Interviewer: How does this 63-residue minibinder sit on its target, an HTH HARE-type domain-containing protein from Verrucomicrobiota?

Target: MKLTDVNKYVALREALANEKTALEARLAAINAALEGKAPAVAAKPGPKPGVRRRGKRAKNEMSMKEAVVKALAAKPLSRTELLQAVLKLGYKFTAKNPLNSLSTLLYSDKSIKNTDGKFAVGK

Starting design: MSPRARRLFRLFMRLARKVRRTGSERLDIRADVYMNYFFYLVDKGEDAEIIDQLIAIVESLLQ

The two are predicted to dock like this:
Amino acid sequence: MKLTDVNKYVALREALANEKTALEARLAAINAALEGKAPAVAAKPGPKPGVRRRGKRAKNEMSMKEAVVKALAAKPLSRTELLQAVLKLGYKFTAKNPLNSLSTLLYSDKSIKNTDGKFAVGK
Amino acid sequence: MSPRARRLFRLFMRLARKVRRTGSERLDIRADVYMNYFFYLVDKGEDAEIIDQLIAIVESLLQ
């Protein structure tokens, strides 16, 4: 994949985001006109008085690092194999791009070594 | 990862902080796409010219 192709993809993503924003603004204007006055229905109410704090969401039982170390216990894995292994262990990613999140850990953590695209725990 | 690639990685971490600070959708898209491409290059074999081009792009976004 060439950088020029990546640049075209970036431009396309931005154009779609801009078009989406414009369509949302037009929809909001249409809805306001149909309702007549102030967009009170479009105003998002604050939390209702009876709504307590959100119940605690179950977070991952282990950190991403712990999941990675466990996944690598048997053998070195490629970046994509490790992603699948971590998911198989039940780790839940919250990021938009789980592979970017995983890769950031792999290249920032000194205890994780990369040999020819295979990652392992080592010195 | 080469020293050149490590420099770019640190620049991406700075860009990620800028995205969180500003909430900019434009920067978020660029950070996401270019970072994904960077990790792909590290996997498949770094190309120094492309890494330098990405450094210039990310430095421009950080200004």
């Amino acid at each position: 994949m060439k950088l020029t192709d990546v640049n075209k993809y970036v431009a396309l993503r931005e154009a779609l985001a801009n078009e989406k924003t414009a369509l949302e603004a037009r929809l909001a204007a249409i809805n306001a006109a149909l309702e007549g006055k102030a967009p009170a229905v479009a105003a998002k109410p604050g939390p209702k008085p009876g709504v307590r704090r959100r119940g605690k969401r179950a977070k991952n039982e282990m950190s991403m690092k712990e999941a990675v170390v466990k996944a690598l216990a048997a053998k070195p894995l490629s970046r994509t194999e490790l992603l699948q292994a971590v998911l198989k262990l039940g780790y839940k990613f919250t990021a938009k791009n789980p592979l970017n999140s995983l890769s950031t850990l792999l290249y920032s953590d000194k205890s994780i070594k990369n040999t020819d695209g295979k990652f392992a725990v080592g010195k | 990862m080469s020293p050149r690639a490590r420099r770019l990685f640190r620049l991406f971490m700075r860009l990620a902080r800028k995205v969180r600070r500003t909430g900019s959708e434009r920067l978020d898209i660029r950070a996401d796409v270019y970072m994904n491409y960077f990790f792909y290059l590290v996997d498949k074999g770094e190309d120094a010219e492309i890494i330098d081009q990405l450094i210039a792009i990310v430095e421009s976004l950080l200004q």

Designer: Its second helix does most of the work, lying against the target's N-terminal helix and the region around target N100. Its first helix meets target T104 and Y107, and its third covers target L3. All structures and binding changes here are computed predictions, not observations. Each design mutates the baseline, the best binder so far.

Interviewer: Binder D32 pairs with target R13 and hydrogen-bonds to target N97 and N100, which binder N36 grazes. Binder Y37 bonds to the backbone of target M1 and L3. Is the binder improved by D32->S/N36->M/Y37->Q?

Designer: It appears not; predicted binding worsens. Serine keeps only a backbone bond to target N100, methionine adds little, and glutamine loses tyrosine's bonds. The missing polar links probably matter, though no mutation is isolated.

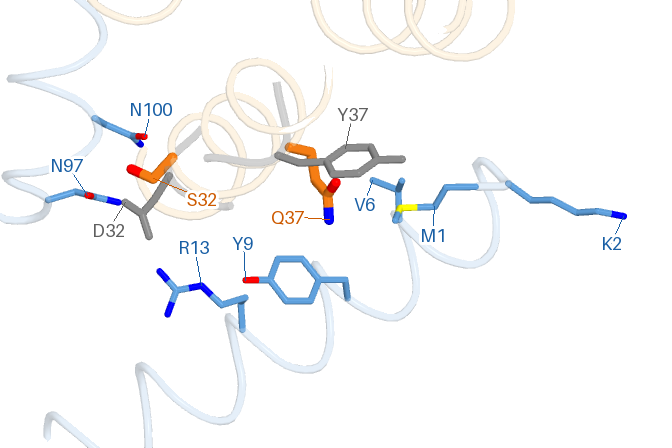
Y37->Q/D32->S near target M1, V6, R13 and N100, with old side chains gray, new ones orange and target residues blue. Each close-up shows one of several predicted models, with close polar atoms joined by dashes; the text goes by what most predictions agree on, which may be fewer bonds.

Interviewer: Binder I29 rests against target R13 and E14. Tell me whether I29->K affects binding.

Designer: It seems to: modelled binding weakens. Lysine brings a positive charge close to target R13, so repulsion is the likely cause.

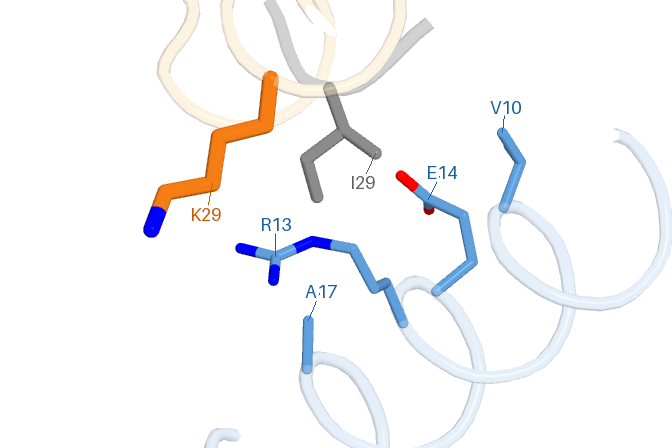
I29->K near target R13 and E14.

Interviewer: What is the expected outcome of D32->E, lengthening the acid that engages target R13, N97 and N100?

Designer: Probably improved binding, making this the baseline. Glutamate keeps the salt bridge and trades a side-chain bond to target N100 for packing against target N97. Its extra carbon may let the charge reach more comfortably.

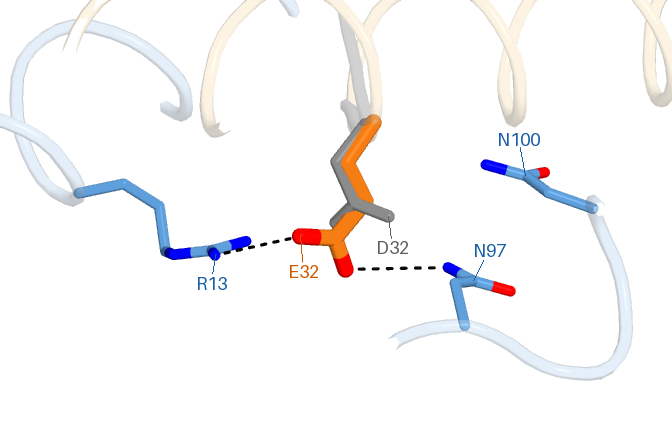
D32->E near target R13, N97 and N100.

Interviewer: Binder M1 touches target Y107, binder E32 pairs with target R13, binder N36 skims target N100, and binder Q53 meets target L3. Would M1->P/E32->D/N36->S/Q53->E be preferred over the baseline?

Designer: No, the baseline is predicted to bind far better. Serine gains a bond to target N100, but proline hardly reaches target Y107, and binder R6 loses its bond there. Shortening the acid again probably contributes.

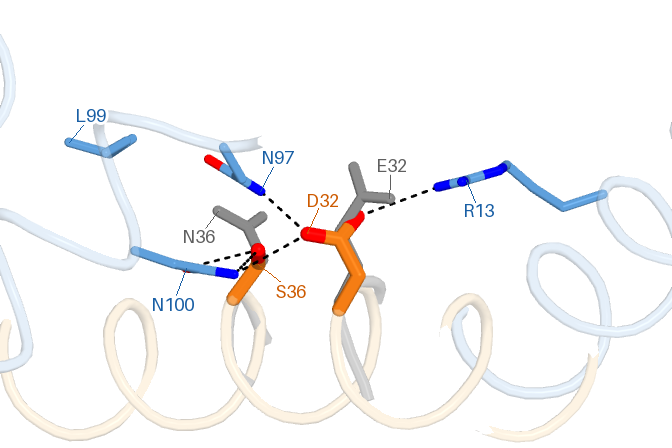
E32->D/N36->S near target R13, N97 and N100.

Interviewer: Binder R26 grazes target E14, while binder I29, R30 and E32 engage the target's R13 and E14 patch. Explain what R26->N/I29->A/R30->N/E32->W does.

Designer: It greatly impairs predicted binding, and the binder cannot be placed reliably. Removing two salt bridges together is a plausible cause.

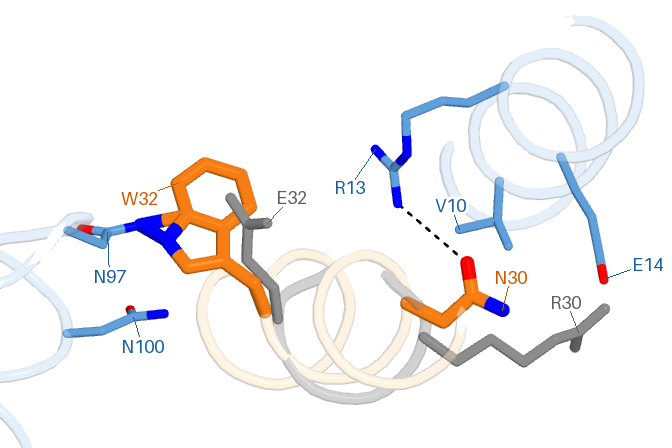
E32->W/R30->N with target V10, R13 and E14.

Interviewer: Binder R30 lies against target V10 and pairs with target E14. How would binding shift with R30->K/N36->S/Q53->E, which also revisits the positions beside target N100 and L3?

Designer: It is predicted to strengthen, and all three mutations carry forward. Lysine keeps both contacts and adds packing against target E14, serine bonds to target N97 and N100, and glutamate still covers target L3. Lysine and serine may fit more closely, but the credit cannot be divided.

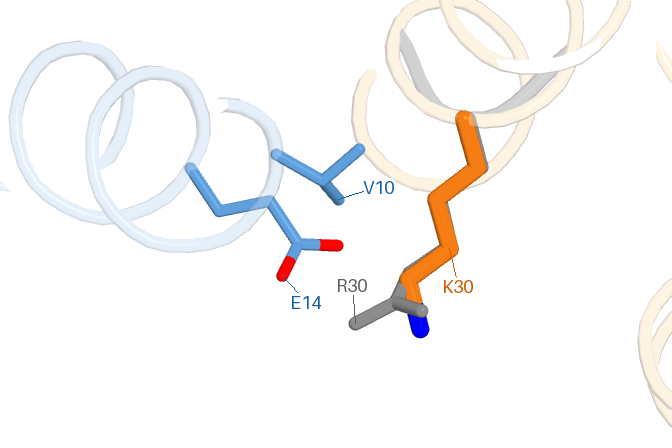
R30->K near target V10 and E14.

Interviewer: Binder Y34 hydrogen-bonds to target N7, while binder M1, R26 and E53 lie by target Y107, E14 and L3, respectively. Is the binder improved by M1->E/R26->I/Y34->F/E53->Q?

Designer: It appears not; computed binding worsens sharply. Phenylalanine still covers target V6 and V10 but lacks the hydroxyl for target N7. Isoleucine gains packing on target E14, while binder positions 1 and 6 loosen from target Y107. The losses may add up.

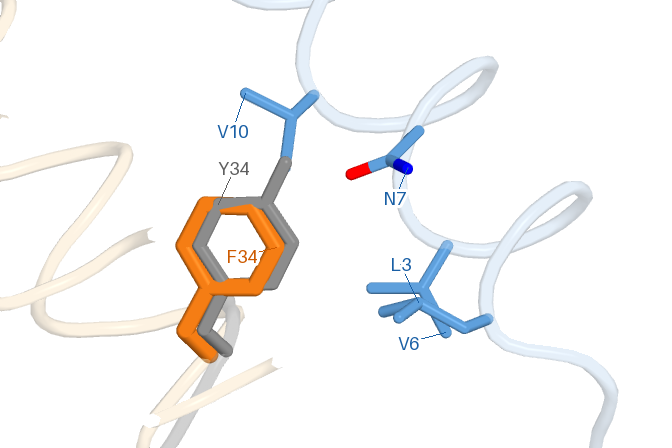
Y34->F near target V6, N7 and V10.

Interviewer: Binder R6 and F39 hold target Y107, binder E25 grazes target A17 and T21, and binder E32 pairs with target R13. Tell me whether R6->W/E25->Q/E32->S/F39->W affects binding.

Designer: It seems to: predicted binding weakens greatly, leaving no trustworthy arrangement to inspect. Losing the acid while accommodating two bulky tryptophans may be too much.

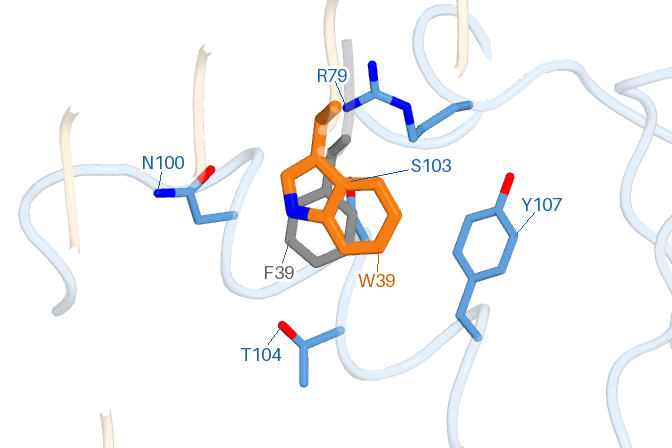
F39->W with target N100, S103 and Y107.

Interviewer: Binder F9 and F39 flank target Y107, binder I29 meets target R13 and E14, and binder V33 sits against target Y9 and V10. What is the expected outcome of F9->Y/I29->L/V33->I/F39->Y?

Designer: Probably much diminished binding. Binder Y39 gains a bond to target T104, but binder Y9 loses most of its packing. Isoleucine now touches target R13, whose salt bridge to binder E32 disappears, suggesting crowding.

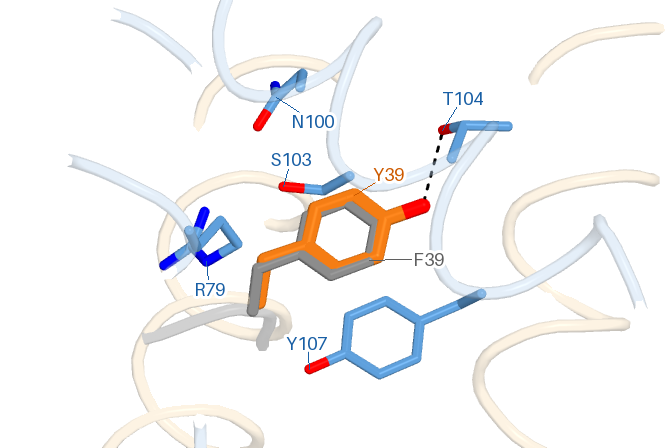
F39->Y near target T104 and Y107.

Interviewer: Would F9->S/I29->Y/E32->Q/F39->S be preferred, replacing both rings around target Y107 and two neighbours of target R13?

Designer: No, the baseline binds far better in the predictions, and this design's placement is uncertain. Serines presumably cannot replace aromatic packing, and neutral glutamine cannot form a salt bridge.

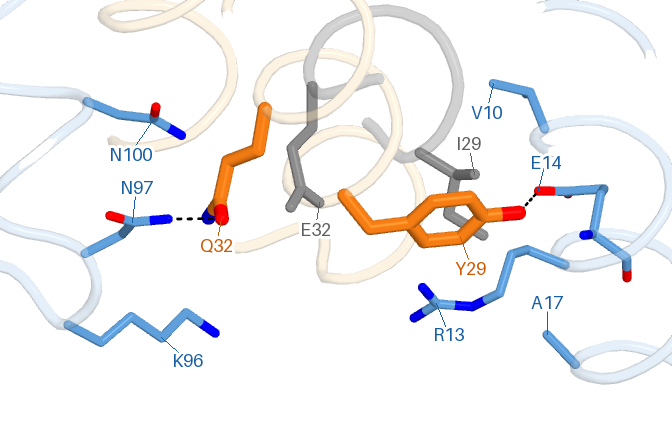
I29->Y/E32->Q with target R13, E14 and N97.

Interviewer: Binder E25 only brushes target A17 and T21. Explain what E25->V does.

Designer: It leaves predicted binding about the same, so the baseline stays. Valine merely skims target A17, suggesting that this edge position contributes little.

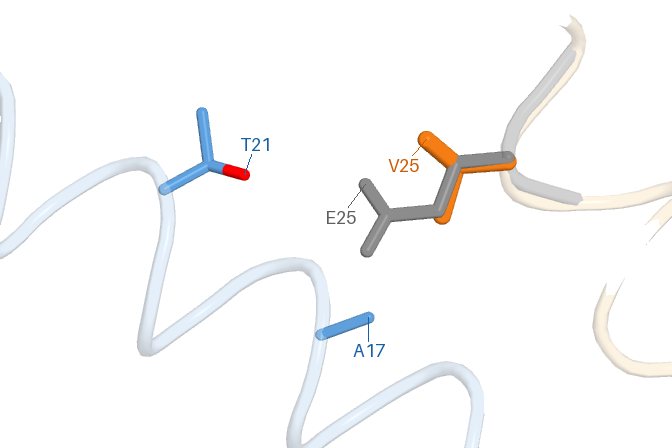
E25->V near target A17 and T21.

Interviewer: Binder P3 has no steady contact, binder E32 and S36 bond to target N97 and N100, and binder D43 packs and pairs with target R79. How would binding shift with P3->R/E32->D/S36->Q/D43->E?

Designer: It is expected to weaken. Arginine finds no partner, aspartate loses the bridge to target R13, and glutamine drops the bond to target N100. Glutamate still pairs with target R79 but without the packing. Length seems to matter even when charge is conserved.

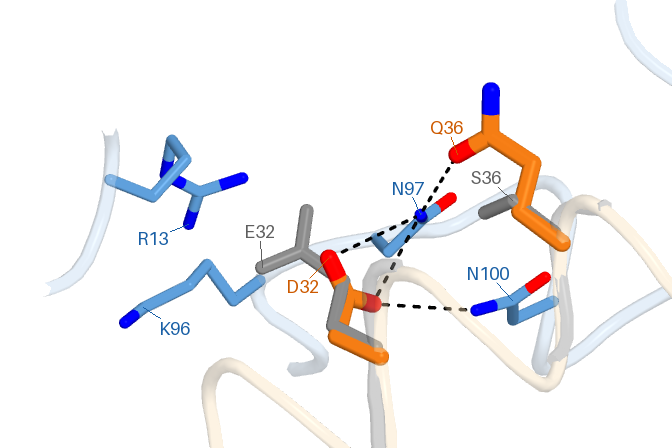
E32->D/S36->Q near target R13, N97 and N100.

Interviewer: Binder E25 grazes the target, while binder D47 and I50 make no lasting contact. Is the binder improved by E25->V/D47->N/I50->T?

Designer: It appears not; computed binding hardly changes, and the baseline stands. The new side chains remain peripheral, and added packing elsewhere, on target M1 and L3, brings no evident benefit.

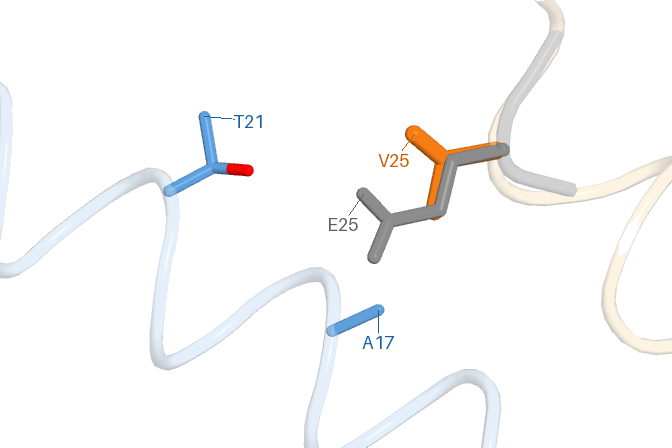
E25->V beside target A17 and T21.

Interviewer: Binder R6 and F39 engage target Y107, binder V33 meets target Y9 and V10, and binder D43 pairs with target R79. Tell me whether R6->L/V33->L/F39->Y/D43->G affects binding.

Designer: It seems to: modelled binding falls steeply. Tyrosine bonds to target T104, but the backbone bond to target Y107 and the bridge to target R79 vanish. A larger residue at binder position 33 again touches target R13 as that salt bridge breaks, consistent with crowding.

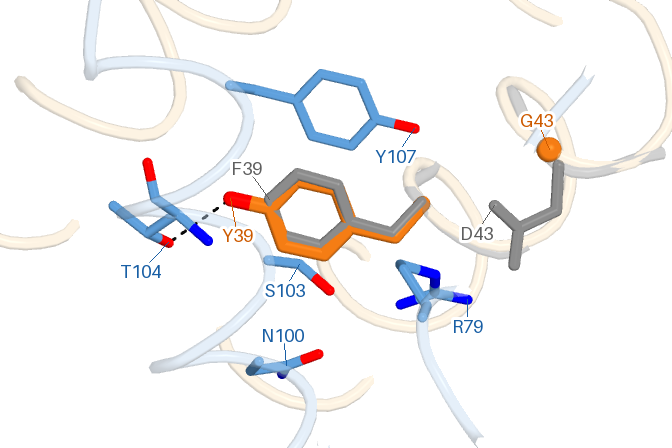
F39->Y/D43->G near target R79, T104 and Y107.

Interviewer: Binder D28 and D43 pair with target K96 and R79, while binder M35 and I57 rest on target N100 and L3. What is the expected outcome of D28->Y/M35->K/D43->E/I57->Y?

Designer: Probably greatly diminished binding. The tyrosines give up the bridge to target K96 and a contact with target L3. Lysine still meets target N100, but binder E32 loses target R13 and N97, perhaps diverted by the new positive charge nearby.

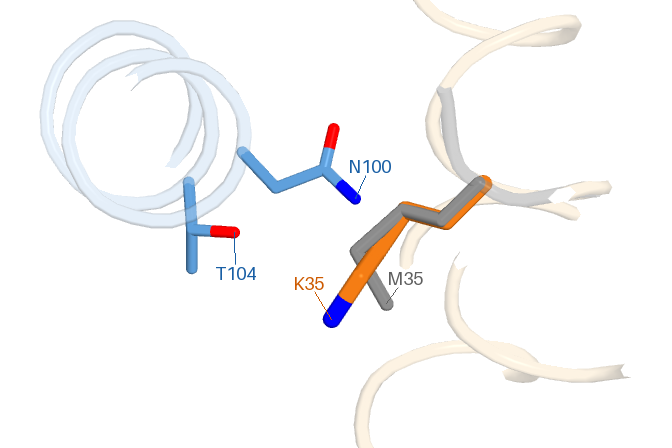
M35->K near target N100 and T104.

Interviewer: Binder A5, A16, S24 and K44 have no steady target contact. Would A5->G/A16->T/S24->D/K44->E be preferred over the baseline?

Designer: Yes, it is predicted to bind better and becomes the baseline. None of the new residues steadily touches the target. Binder Y40 gains packing on target M1, but the contacts do not really explain the improvement.

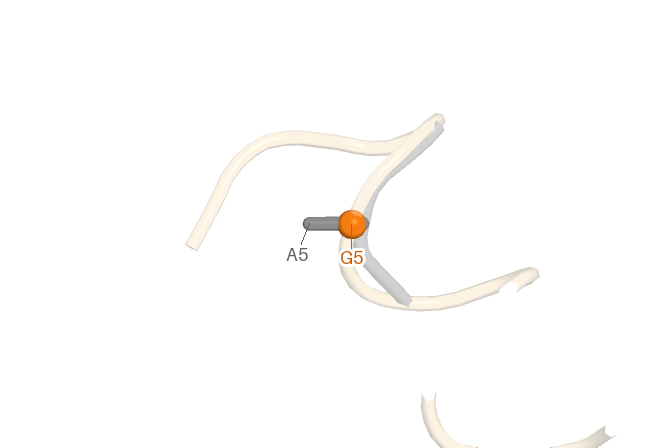
A5->G, with no target residue close enough to draw.

Interviewer: Binder E32 and D43 pair with target R13 and R79, and binder I51 has no regular target partner. Explain what E32->D/D43->E/I51->M does.

Designer: It severely impairs predicted binding. Both salt bridges survive and methionine stays off the interface, though some packing on target R79 and V10 is lost. The acids' lengths are plausibly involved, but these small contact changes do not account for so large a drop.

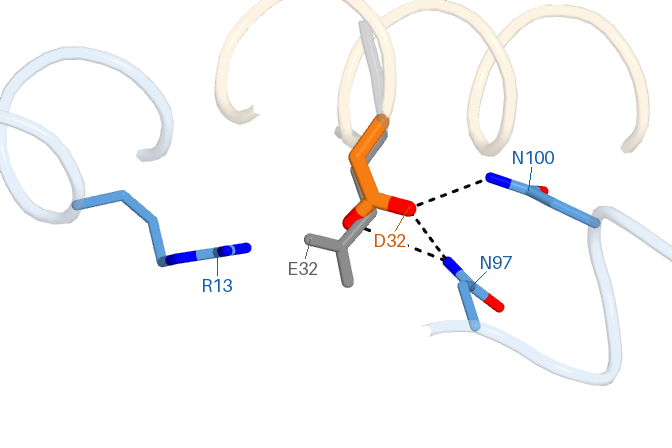
E32->D near target R13, N97 and N100.

Interviewer: Which design is best overall?

Designer: The one carrying A5->G/A16->T/S24->D/R30->K/D32->E/N36->S/K44->E/Q53->E. It is predicted to bind far better than the start, with a confidently modelled interface.

Its sequence is: MSPRGRRLFRLFMRLTRKVRRTGDERLDIKAEVYMSYFFYLVDEGEDAEIIDELIAIVESLLQ

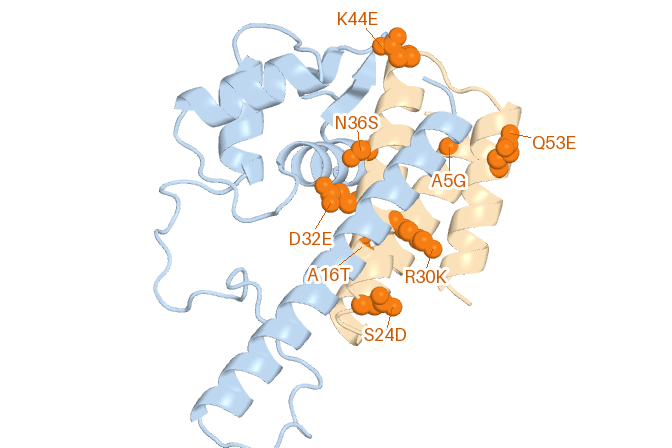
The final complex, with the target pale blue, the binder pale orange and side chains that differ from the start as orange spheres.

Interviewer: What does this target want from a binder?

Designer: The predictions favor acids facing its positive residues: binder D28 for target K96, binder D43 for target R79, and binder E32 for target R13. That glutamate is the only improvement isolated by a single mutation. Binder K30, pairing with target E14, and a small polar S36 between the target's asparagines are favored as part of a group.

Around them, the predictions favor keeping binder Y34 and Y37 for packing and hydrogen bonds near the target's N-terminus, binder R6, F9 and F39 around target Y107, and compact hydrophobic residues at binder positions 29 and 33. They disfavor lysine at binder position 29, beside target R13. Less certainly, since those mutations come in groups, they argue against enlarging binder V33, replacing binder F39, lengthening binder D43 or removing the charge from binder E32.